Mutating an antibody Fv against pyridoxamine 5'-phosphate oxidase, round by round

The target is pyridoxamine 5'-phosphate oxidase from Lentzea tibetensis, and the binder is an antibody Fv with a heavy chain (HC) and a light chain (LC).

Target sequence: MCTLRPDGSPHVTPVWFVHLHDTWWICSERPNAKLRNVSADPRVSLHLEDGDHPVVAEGRAIVHRTGYPVDVVSAFRVKYGWDIDTPESVLYEVPVTKWLLSGEAQ

Starting binder sequence: VH: EVQLQESGPSLVKPSQTLSLTCSVTGDSITKGIWSWIRKFPGNKLEYMGYILDPRNINYHPSLKSRISITRDTSKNQYYLQLNSVTTEDTATYYCASLSLMVWGAGTTVTVSS VL: DIVLTQSPATLSVTPGDSVSLSCRASQSIRRYLHWYQQKSHESPRLLIKYATTLVSGIPSRFSGSGSGTDFTLSINSVETEDFGMYFCQQSENMKLTFGGGTKLEIK

Computed backbone of the complex, before any changes:
Amino acid sequence: MCTLRPDGSPHVTPVWFVHLHDTWWICSERPNAKLRNVSADPRVSLHLEDGDHPVVAEGRAIVHRTGYPVDVVSAFRVKYGWDIDTPESVLYEVPVTKWLLSGEAQ
Amino acid sequence: EVQLQESGPSLVKPSQTLSLTCSVTGDSITKGIWSWIRKFPGNKLEYMGYILDPRNINYHPSLKSRISITRDTSKNQYYLQLNSVTTEDTATYYCASLSLMVWGAGTTVTVSS
Amino acid sequence: DIVLTQSPATLSVTPGDSVSLSCRASQSIRRYLHWYQQKSHESPRLLIKYATTLVSGIPSRFSGSGSGTDFTLSINSVETEDFGMYFCQQSENMKLTFGGGTKLEIK
């Protein structure tokens, strides 16, 4: 996931994620630079592996600290064995606003 | 196919502990979110709580002082204990997977002297 | 707590009628609303998930609509097997809540 630093420069980190209902859900433990960057500017870019067809997408991140949706908690538990519904976690909701063509054509 | 089946007493005296077992077949309880839900006379549904694993258990606030949800992964079962029951705890009790959105058949428990 | 209010409490209809059942949430739950049917002495049966998605094996006469706070379950041409209780349930957060139910009964 790429987020924007305060100076406008990109910050790219590997992320733990699930995809549900045309929305990407990213979870990480706090504190981290992603939380600070998204809190200042919610614009994000995602470059994710989906088998042999990498996905590139843009969206705006919505930060959740509590009240995680049941399907999201379940999906992270199934995919990673990770219980994300803890005080240490930060959940990013990224509805996709733009699919980039480079991920689709391959 | 995942199946859930409740078992336990149909009659419990006031002030005693209600103990129920949910037996799960067709999937492992080590994944997913496993809950207890009850339906009162008059068709009101209440979630009671859920277990993900022994370190992540959540209870309805009104029940927190007297409810316990546990599991035994070797038996693929999870359990409800409700202490100090009253006649207001008379209900049909369901186990349910919240992840799969599948319910057991239900067991009716009457609390009566 | 997220309160789900279902209306009407009882709906009396003749087979062949088309009906709509309402569920209103006390705050936005986006599309995290699910509809269940429960017949006497049976477990709840999931009909619609995420407000609009028809569950596999459920007849196409059932449909769901809405988002945010106002949700509707529609049954086009009610059949005799459709009579029973209907509940909405939210999963917007882990503290699950249910509506009070709508009884669909024969007139």

Structures and outcomes alike are computed, not measured: each effect reported here rests on how a structure prediction model scores the interface. Residues are numbered sequentially along each chain, not by an antibody scheme.

In what direction, if any, would the LC mutation R30N move predicted binding to the target? In the starting design, the first incumbent, LC Arg30 sits in CDR1 and forms a salt bridge with target Glu93. Downward, the prediction says, by a plain margin, so the incumbent stays. The model does not settle where LC Asn30 goes. A likely reason is charge: asparagine is neutral and cannot form a salt bridge with Glu93.

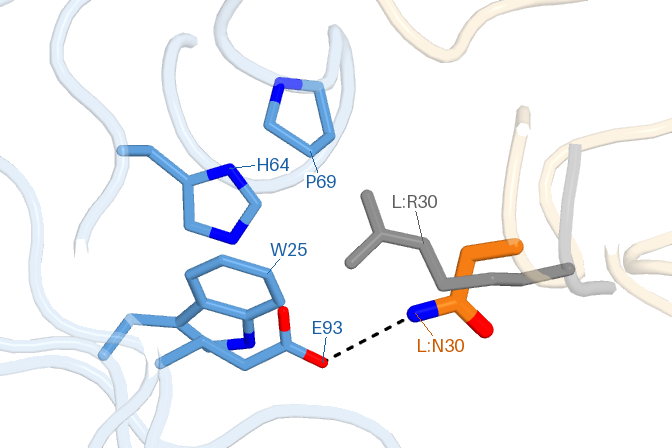
LC R30N, with the old side chain in gray, the new one in orange and target residues Trp25, His64, Pro69 and Glu93 in blue. The close-ups each come from a single predicted structure, whose polar contacts are dashed; some don't hold up in repeat predictions, and the text doesn't count them.

If you can, please tell me: with HC L52F/D53S and LC Y50D together, is the binder predicted to become less sticky toward the target? In HC CDR2, Leu52 lies against target Arg77 and Asp83 and its backbone hydrogen bonds to Arg77, while Asp53 forms a salt bridge with Arg77 but also sits near the like-charged Asp83. In LC CDR2, Tyr50 touches target His21 and Asp71 and hydrogen bonds to Asp71. Yes, plainly less sticky, and the incumbent stays. None of the new side chains is placed reliably. LC Asp50 may bring a negative charge close to negative Asp71, but three mutations came together and the blame cannot be divided.

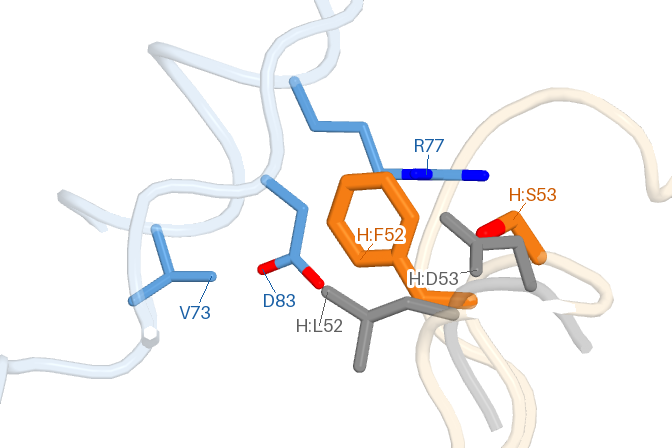
HC L52F and D53S, with the variant laid onto the earlier design's pose, near target residues Val73, Arg77 and Asp83.

Is the variant with HC S99F and LC S91D/E92D predicted to be a stronger binder than the incumbent? HC Ser99, in CDR3, only brushes target Ser74. In LC CDR3, Ser91 rests on target Val70 and pairs with it backbone to backbone, and Glu92 lightly meets target Gly67, Tyr68 and Pro69. No, it is predicted to be plainly weaker, and the incumbent stays. The new positions are again uncertain. One possible cost is the charge that LC Asp91 adds beside oily Val70, though the round does not isolate it.

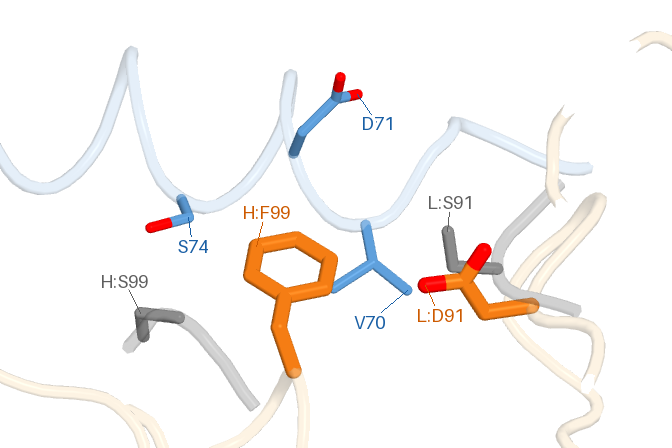
LC S91D and HC S99F, with the variant laid onto the earlier design's pose, near target residues Val70, Asp71 and Ser74.

Does the variant with HC N56G and LC E92F represent an improvement in predicted binding? HC Asn56, in CDR2, lies against target Asp83, and LC Glu92 has only its light contact with target Gly67, Tyr68 and Pro69. Yes, a large improvement, and this variant becomes the incumbent. LC Phe92 now rests on target His64 and Pro69, while HC Gly56 just grazes Asp83. Elsewhere, the backbone hydrogen bond from HC Leu52 to Arg77 disappears, and HC Arg71 no longer crowds the like-charged Arg77. The aromatic ring of LC Phe92 probably suits His64 and Pro69 better than a charged glutamate does, but two mutations share the result.

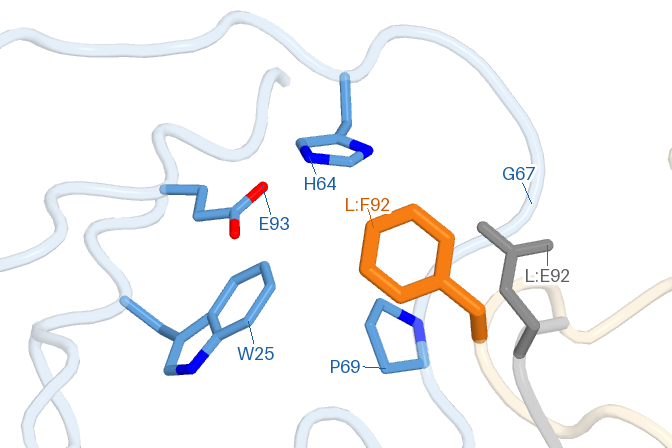
LC E92F near target residues Trp25, His64, Gly67, Pro69 and Glu93.

In what direction, if any, would HC L100N with LC F92E move predicted binding? HC Leu100, in CDR3, has no steady contact with the target; LC Phe92 lies on target His64 and Pro69. Downward, and by a large margin, so the incumbent stays. Neither new side chain is placed with assurance. Losing the aromatic ring of LC Phe92 is a plausible part of the cost, but the asparagine could also contribute.

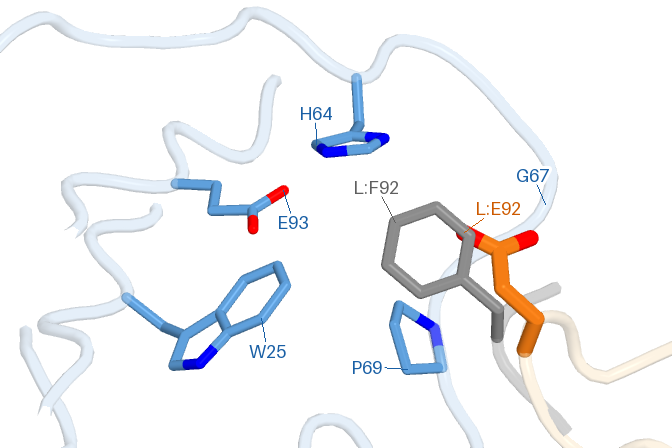
LC F92E near target residues Trp25, His64, Gly67, Pro69 and Glu93.

With HC Y50N/L52F/S99N, does the binder become less sticky toward the target, as far as the model can tell? HC Tyr50, in CDR2, grazes target Asp83 and Asp85; HC Leu52 lies against Arg77 and Asp83; HC Ser99 brushes Val70 and Ser74. Yes, it is predicted to be far less sticky, and the incumbent stays. The predicted structure leaves all three replacements uncertain, so the contacts do not explain the drop. Asparagine is smaller than tyrosine and has no ring, which may matter at HC position 50.

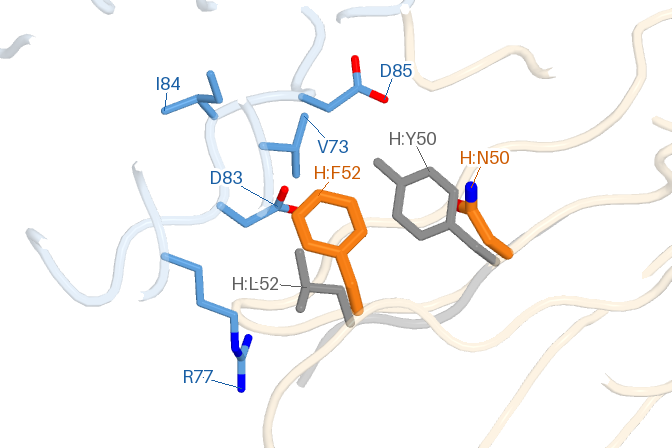
HC L52F and Y50N, with the variant laid onto the earlier design's pose, near target residues Val73, Arg77, Asp83, Ile84 and Asp85.

Is the variant with HC D53S/G56N and LC F92E predicted to bind more strongly than the incumbent? HC Asp53 holds a salt bridge with target Arg77, HC Gly56 grazes Asp83, and LC Phe92 covers His64 and Pro69. No, it is predicted to be plainly weaker, and the incumbent stays. HC Asn56 gains contact with Asp83 and a hydrogen bond from its side chain to the backbone of Asp85, but HC Ser53 merely grazes Asp83. LC Glu92 returns to light touches on Gly67, Tyr68 and Pro69. The lost aromatic contact is a likely contributor, though not an isolated one.

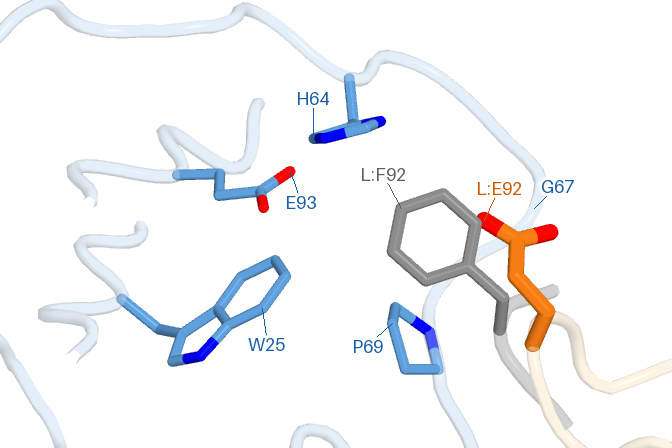
LC F92E near target residues Trp25, His64, Gly67, Pro69 and Glu93.

Does the LC R31H/S91Y variant represent an improvement in predicted binding to the target? LC Arg31, in CDR1, brushes target His21, while LC Ser91 touches Val70 and pairs with it backbone to backbone. No, a large predicted regression, and the incumbent stays. The model is unsure of both new side chains. Tyrosine is much bulkier than serine, so it may not fit where LC Ser91 sits close to Val70, but the histidine came along with it.

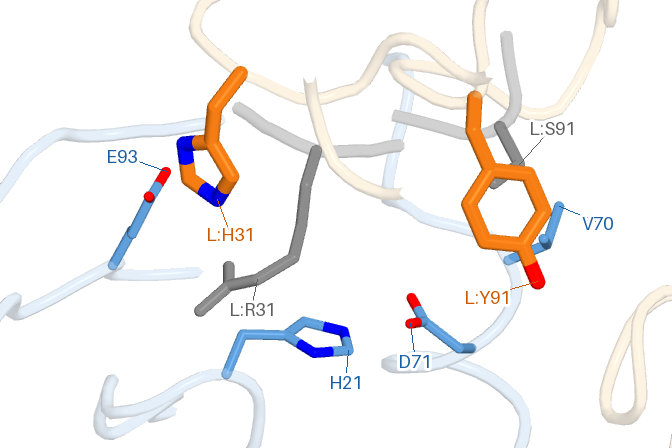
LC S91Y and R31H near target residues His21, Val70, Asp71 and Glu93.

In what direction, if any, would the single HC mutation D53H move predicted binding? HC Asp53 forms its salt bridge with target Arg77. Upward, by a plain margin, and the variant becomes the incumbent. The salt bridge is gone; in its place, the backbone of HC His53 hydrogen bonds to Arg77. Trading a salt bridge for one hydrogen bond would not obviously help, so the contacts do not account for this predicted gain.

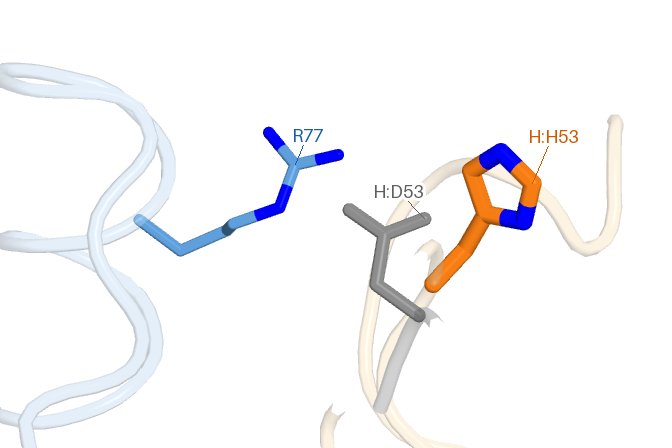
HC D53H near target residue Arg77.

If you can, please tell me: with HC G56N alone, is the binder predicted to become less sticky toward the target? HC Gly56 only grazes target Asp83. No, it is about equally sticky, and the incumbent stays. HC Asn56 rests more fully on Asp83, yet that contact brings no predicted benefit. This suggests that HC position 56 did little in the earlier round that paired N56G with LC E92F, leaving LC Phe92 as the likelier source of that gain.

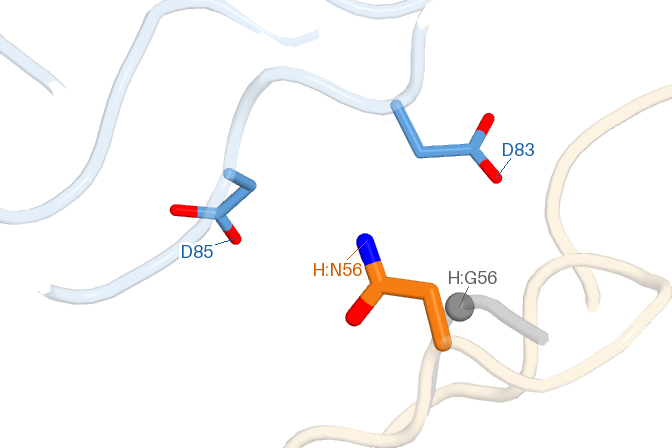
HC G56N near target residues Asp83 and Asp85.

Is the variant with HC L98I and LC Y50F predicted to be a stronger binder than the incumbent? HC Leu98, in CDR3, brushes target Val70, and LC Tyr50 brushes target Asp71. No, it is predicted to be far weaker, and the incumbent stays. Neither new side chain has a dependable position. Phenylalanine lacks tyrosine's polar hydroxyl, a possible loss beside charged Asp71, but the isoleucine is equally open to suspicion.

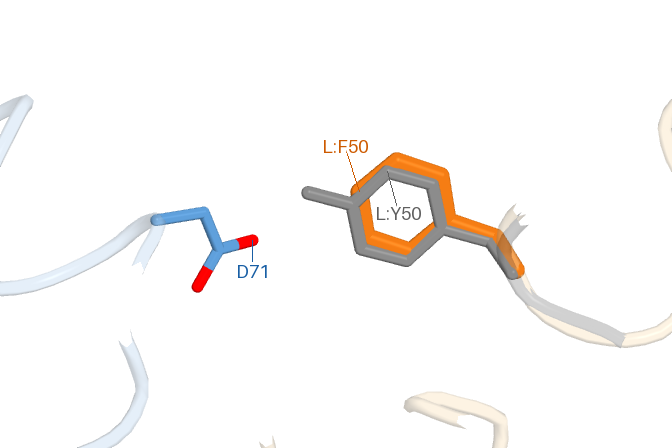
LC Y50F, with the variant laid onto the earlier design's pose, near target residue Asp71.

Does HC Y50G/G56L represent an improvement in predicted binding? HC Tyr50 hydrogen bonds to target Asp85, and HC Gly56 grazes Asp83. No, a large predicted regression, and the incumbent stays. The new arrangement is uncertain, but glycine has no side chain with which to replace tyrosine's contact. HC Leu56, an oily residue near acidic Asp83, may also be a poor match; the round cannot separate the two.

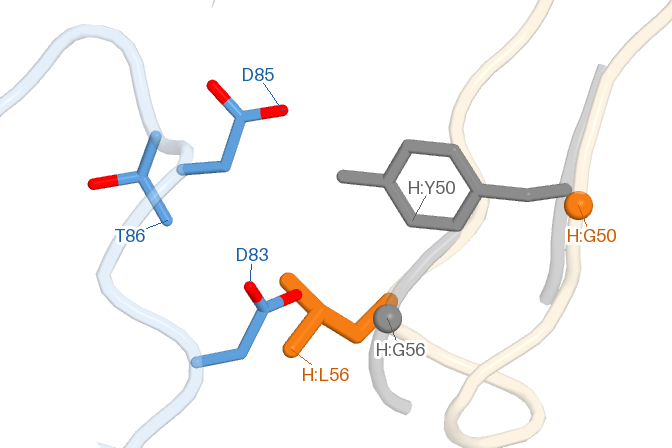
HC G56L and Y50G, with the variant laid onto the earlier design's pose, near target residues Asp83, Asp85 and Thr86.

In what direction, if any, would HC S99Y with LC N93H/L96V move predicted binding? HC Ser99 brushes target Ser74. In LC CDR3, Asn93 lies against target Gly67 and Leu96 grazes Val70. Upward, by a plain margin, and the variant becomes the incumbent. HC Tyr99 now rests on Val70, Asp71 and Ser74, while LC His93 and LC Val96 keep much the same contacts as before. The larger aromatic side chain of HC Tyr99 is the most visible change and a plausible reason, but the three mutations are not tested apart.

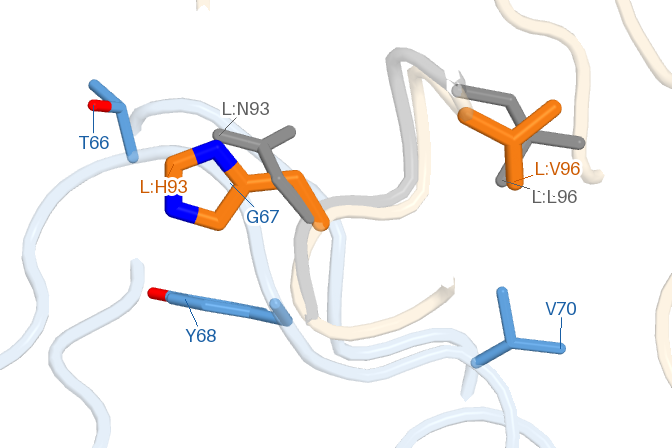
LC N93H and L96V near target residues Thr66, Gly67, Tyr68 and Val70.

With HC Y99H and LC Y50K, is the binder predicted to be less sticky toward the target? HC Tyr99 covers target Val70, Asp71 and Ser74; LC Tyr50 brushes Asp71. Yes, far less sticky, and the incumbent stays. HC His99 only skims Val70 and Ser74, whereas LC Lys50 gains a salt bridge with Asp71. That new charge pair evidently does not rescue the variant in the model. The smaller ring at HC position 99 may explain some of the loss.

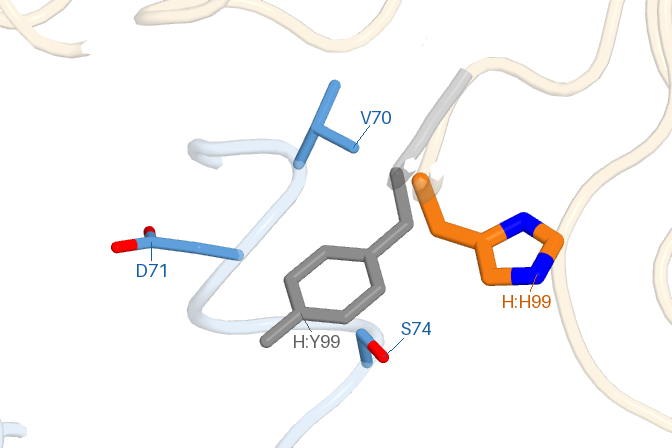
HC Y99H near target residues Val70, Asp71 and Ser74.

Is the LC R30N/S91N/F92Y variant predicted to be stronger than the incumbent? LC Arg30 holds its salt bridge with target Glu93, LC Ser91 keeps its contact and backbone pairing with Val70, and LC Phe92 lies on His64 and Pro69. No, it is predicted to be far weaker, and the incumbent stays. No replacement is placed clearly. Losing the positive charge opposite Glu93 probably contributes, since R30N alone also looked worse, but the shares of the other two are unknown.

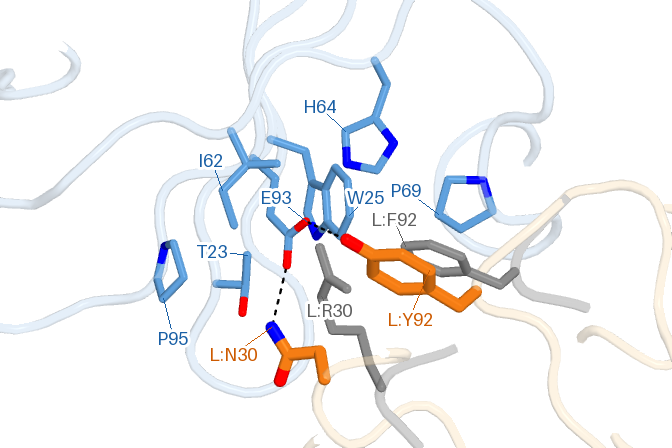
LC F92Y and R30N near target residues Thr23, Trp25, Ile62, His64, Pro69, Glu93 and Pro95.

Does LC R30L on its own represent an improvement in predicted binding? LC Arg30 is still paired with target Glu93. No, a plain predicted regression, and the incumbent stays. LC Leu30 finds a new partner in target Trp25, but an uncharged side chain cannot answer the negative charge of Glu93, which is the likely reason.

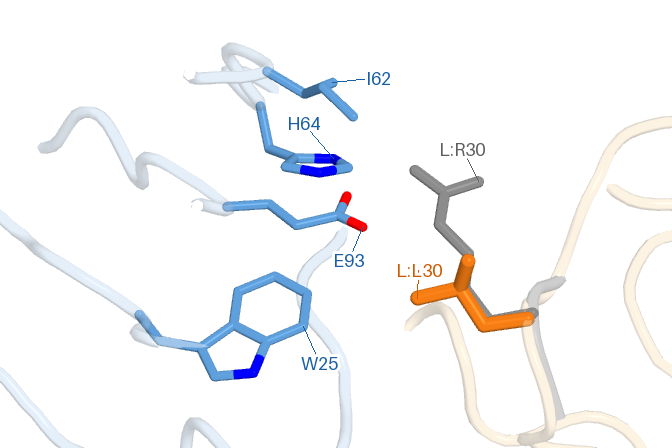
LC R30L near target residues Trp25, Ile62, His64 and Glu93.

In what direction, if any, would HC L52S/Y99F move predicted binding? HC Leu52 lies against target Arg77 and Asp83, and HC Tyr99 against Val70, Asp71 and Ser74. No clear direction; it stays about where it was, and so does the incumbent. HC Ser52 only grazes Arg77, HC Phe99 keeps Asp71 and Ser74, and the backbone hydrogen bond from HC His53 to Arg77 is lost. Those losses would suggest a decline, so the contacts do not explain the tie.

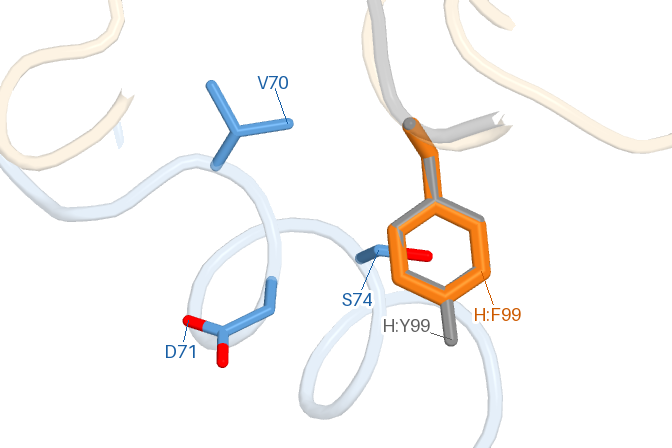
HC Y99F near target residues Val70, Asp71 and Ser74.

The overall best is therefore the variant from the round that added HC S99Y and LC N93H/L96V. It also carries HC D53H/N56G and LC E92F, and it is predicted to be far better than the starting design, with moderate confidence in its interface.

Final binder sequence: VH: EVQLQESGPSLVKPSQTLSLTCSVTGDSITKGIWSWIRKFPGNKLEYMGYILHPRGINYHPSLKSRISITRDTSKNQYYLQLNSVTTEDTATYYCASLYLMVWGAGTTVTVSS VL: DIVLTQSPATLSVTPGDSVSLSCRASQSIRRYLHWYQQKSHESPRLLIKYATTLVSGIPSRFSGSGSGTDFTLSINSVETEDFGMYFCQQSFHMKVTFGGGTKLEIK

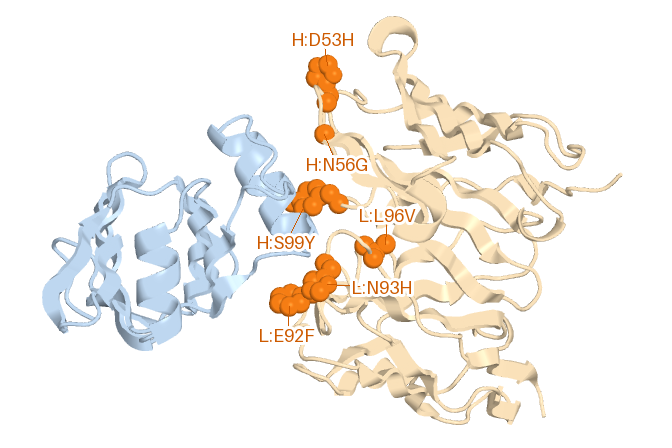
The whole final complex, with the target in pale blue, the binder in pale orange and the side chains that differ from the start as orange spheres.

What does this target want from a binder? The clearest answer is a positive charge at LC position 30, facing target Glu93. Both single replacements there, one polar and one oily, are predicted to weaken binding, so the predictions favor keeping arginine.

At LC position 92, they favor phenylalanine against target His64 and Pro69. Glutamate appears only in weaker variants after phenylalanine arrives, though always with other mutations, and tyrosine was tried only in a losing group. At LC position 91, small serine beside Val70 is the safe choice: aspartate, tyrosine and asparagine all sit in losing groups, none tested alone.

On the heavy chain, position 99 seems to suit a large aromatic residue over Val70, Asp71 and Ser74. Tyrosine arrives with a gain and phenylalanine later ties, but phenylalanine also sits in an early losing group, so the surroundings may matter. Position 53 favors histidine over aspartate in a direct test, for reasons the contacts leave open. Position 56 tolerates glycine or asparagine equally in the later design; leucine there is suspect, not proven harmful.

Tyrosine at position 50 of both chains is worth keeping, near Asp85 on the heavy side and Asp71 on the light side, since every replacement falls in a losing group. HC position 52 is less strict, as serine shares in a tie. The broad caution is to avoid giving up the charge opposite Glu93 or the aromatic cover over His64 and Pro69, and not to assume that an added contact, even a salt bridge, will improve predicted binding.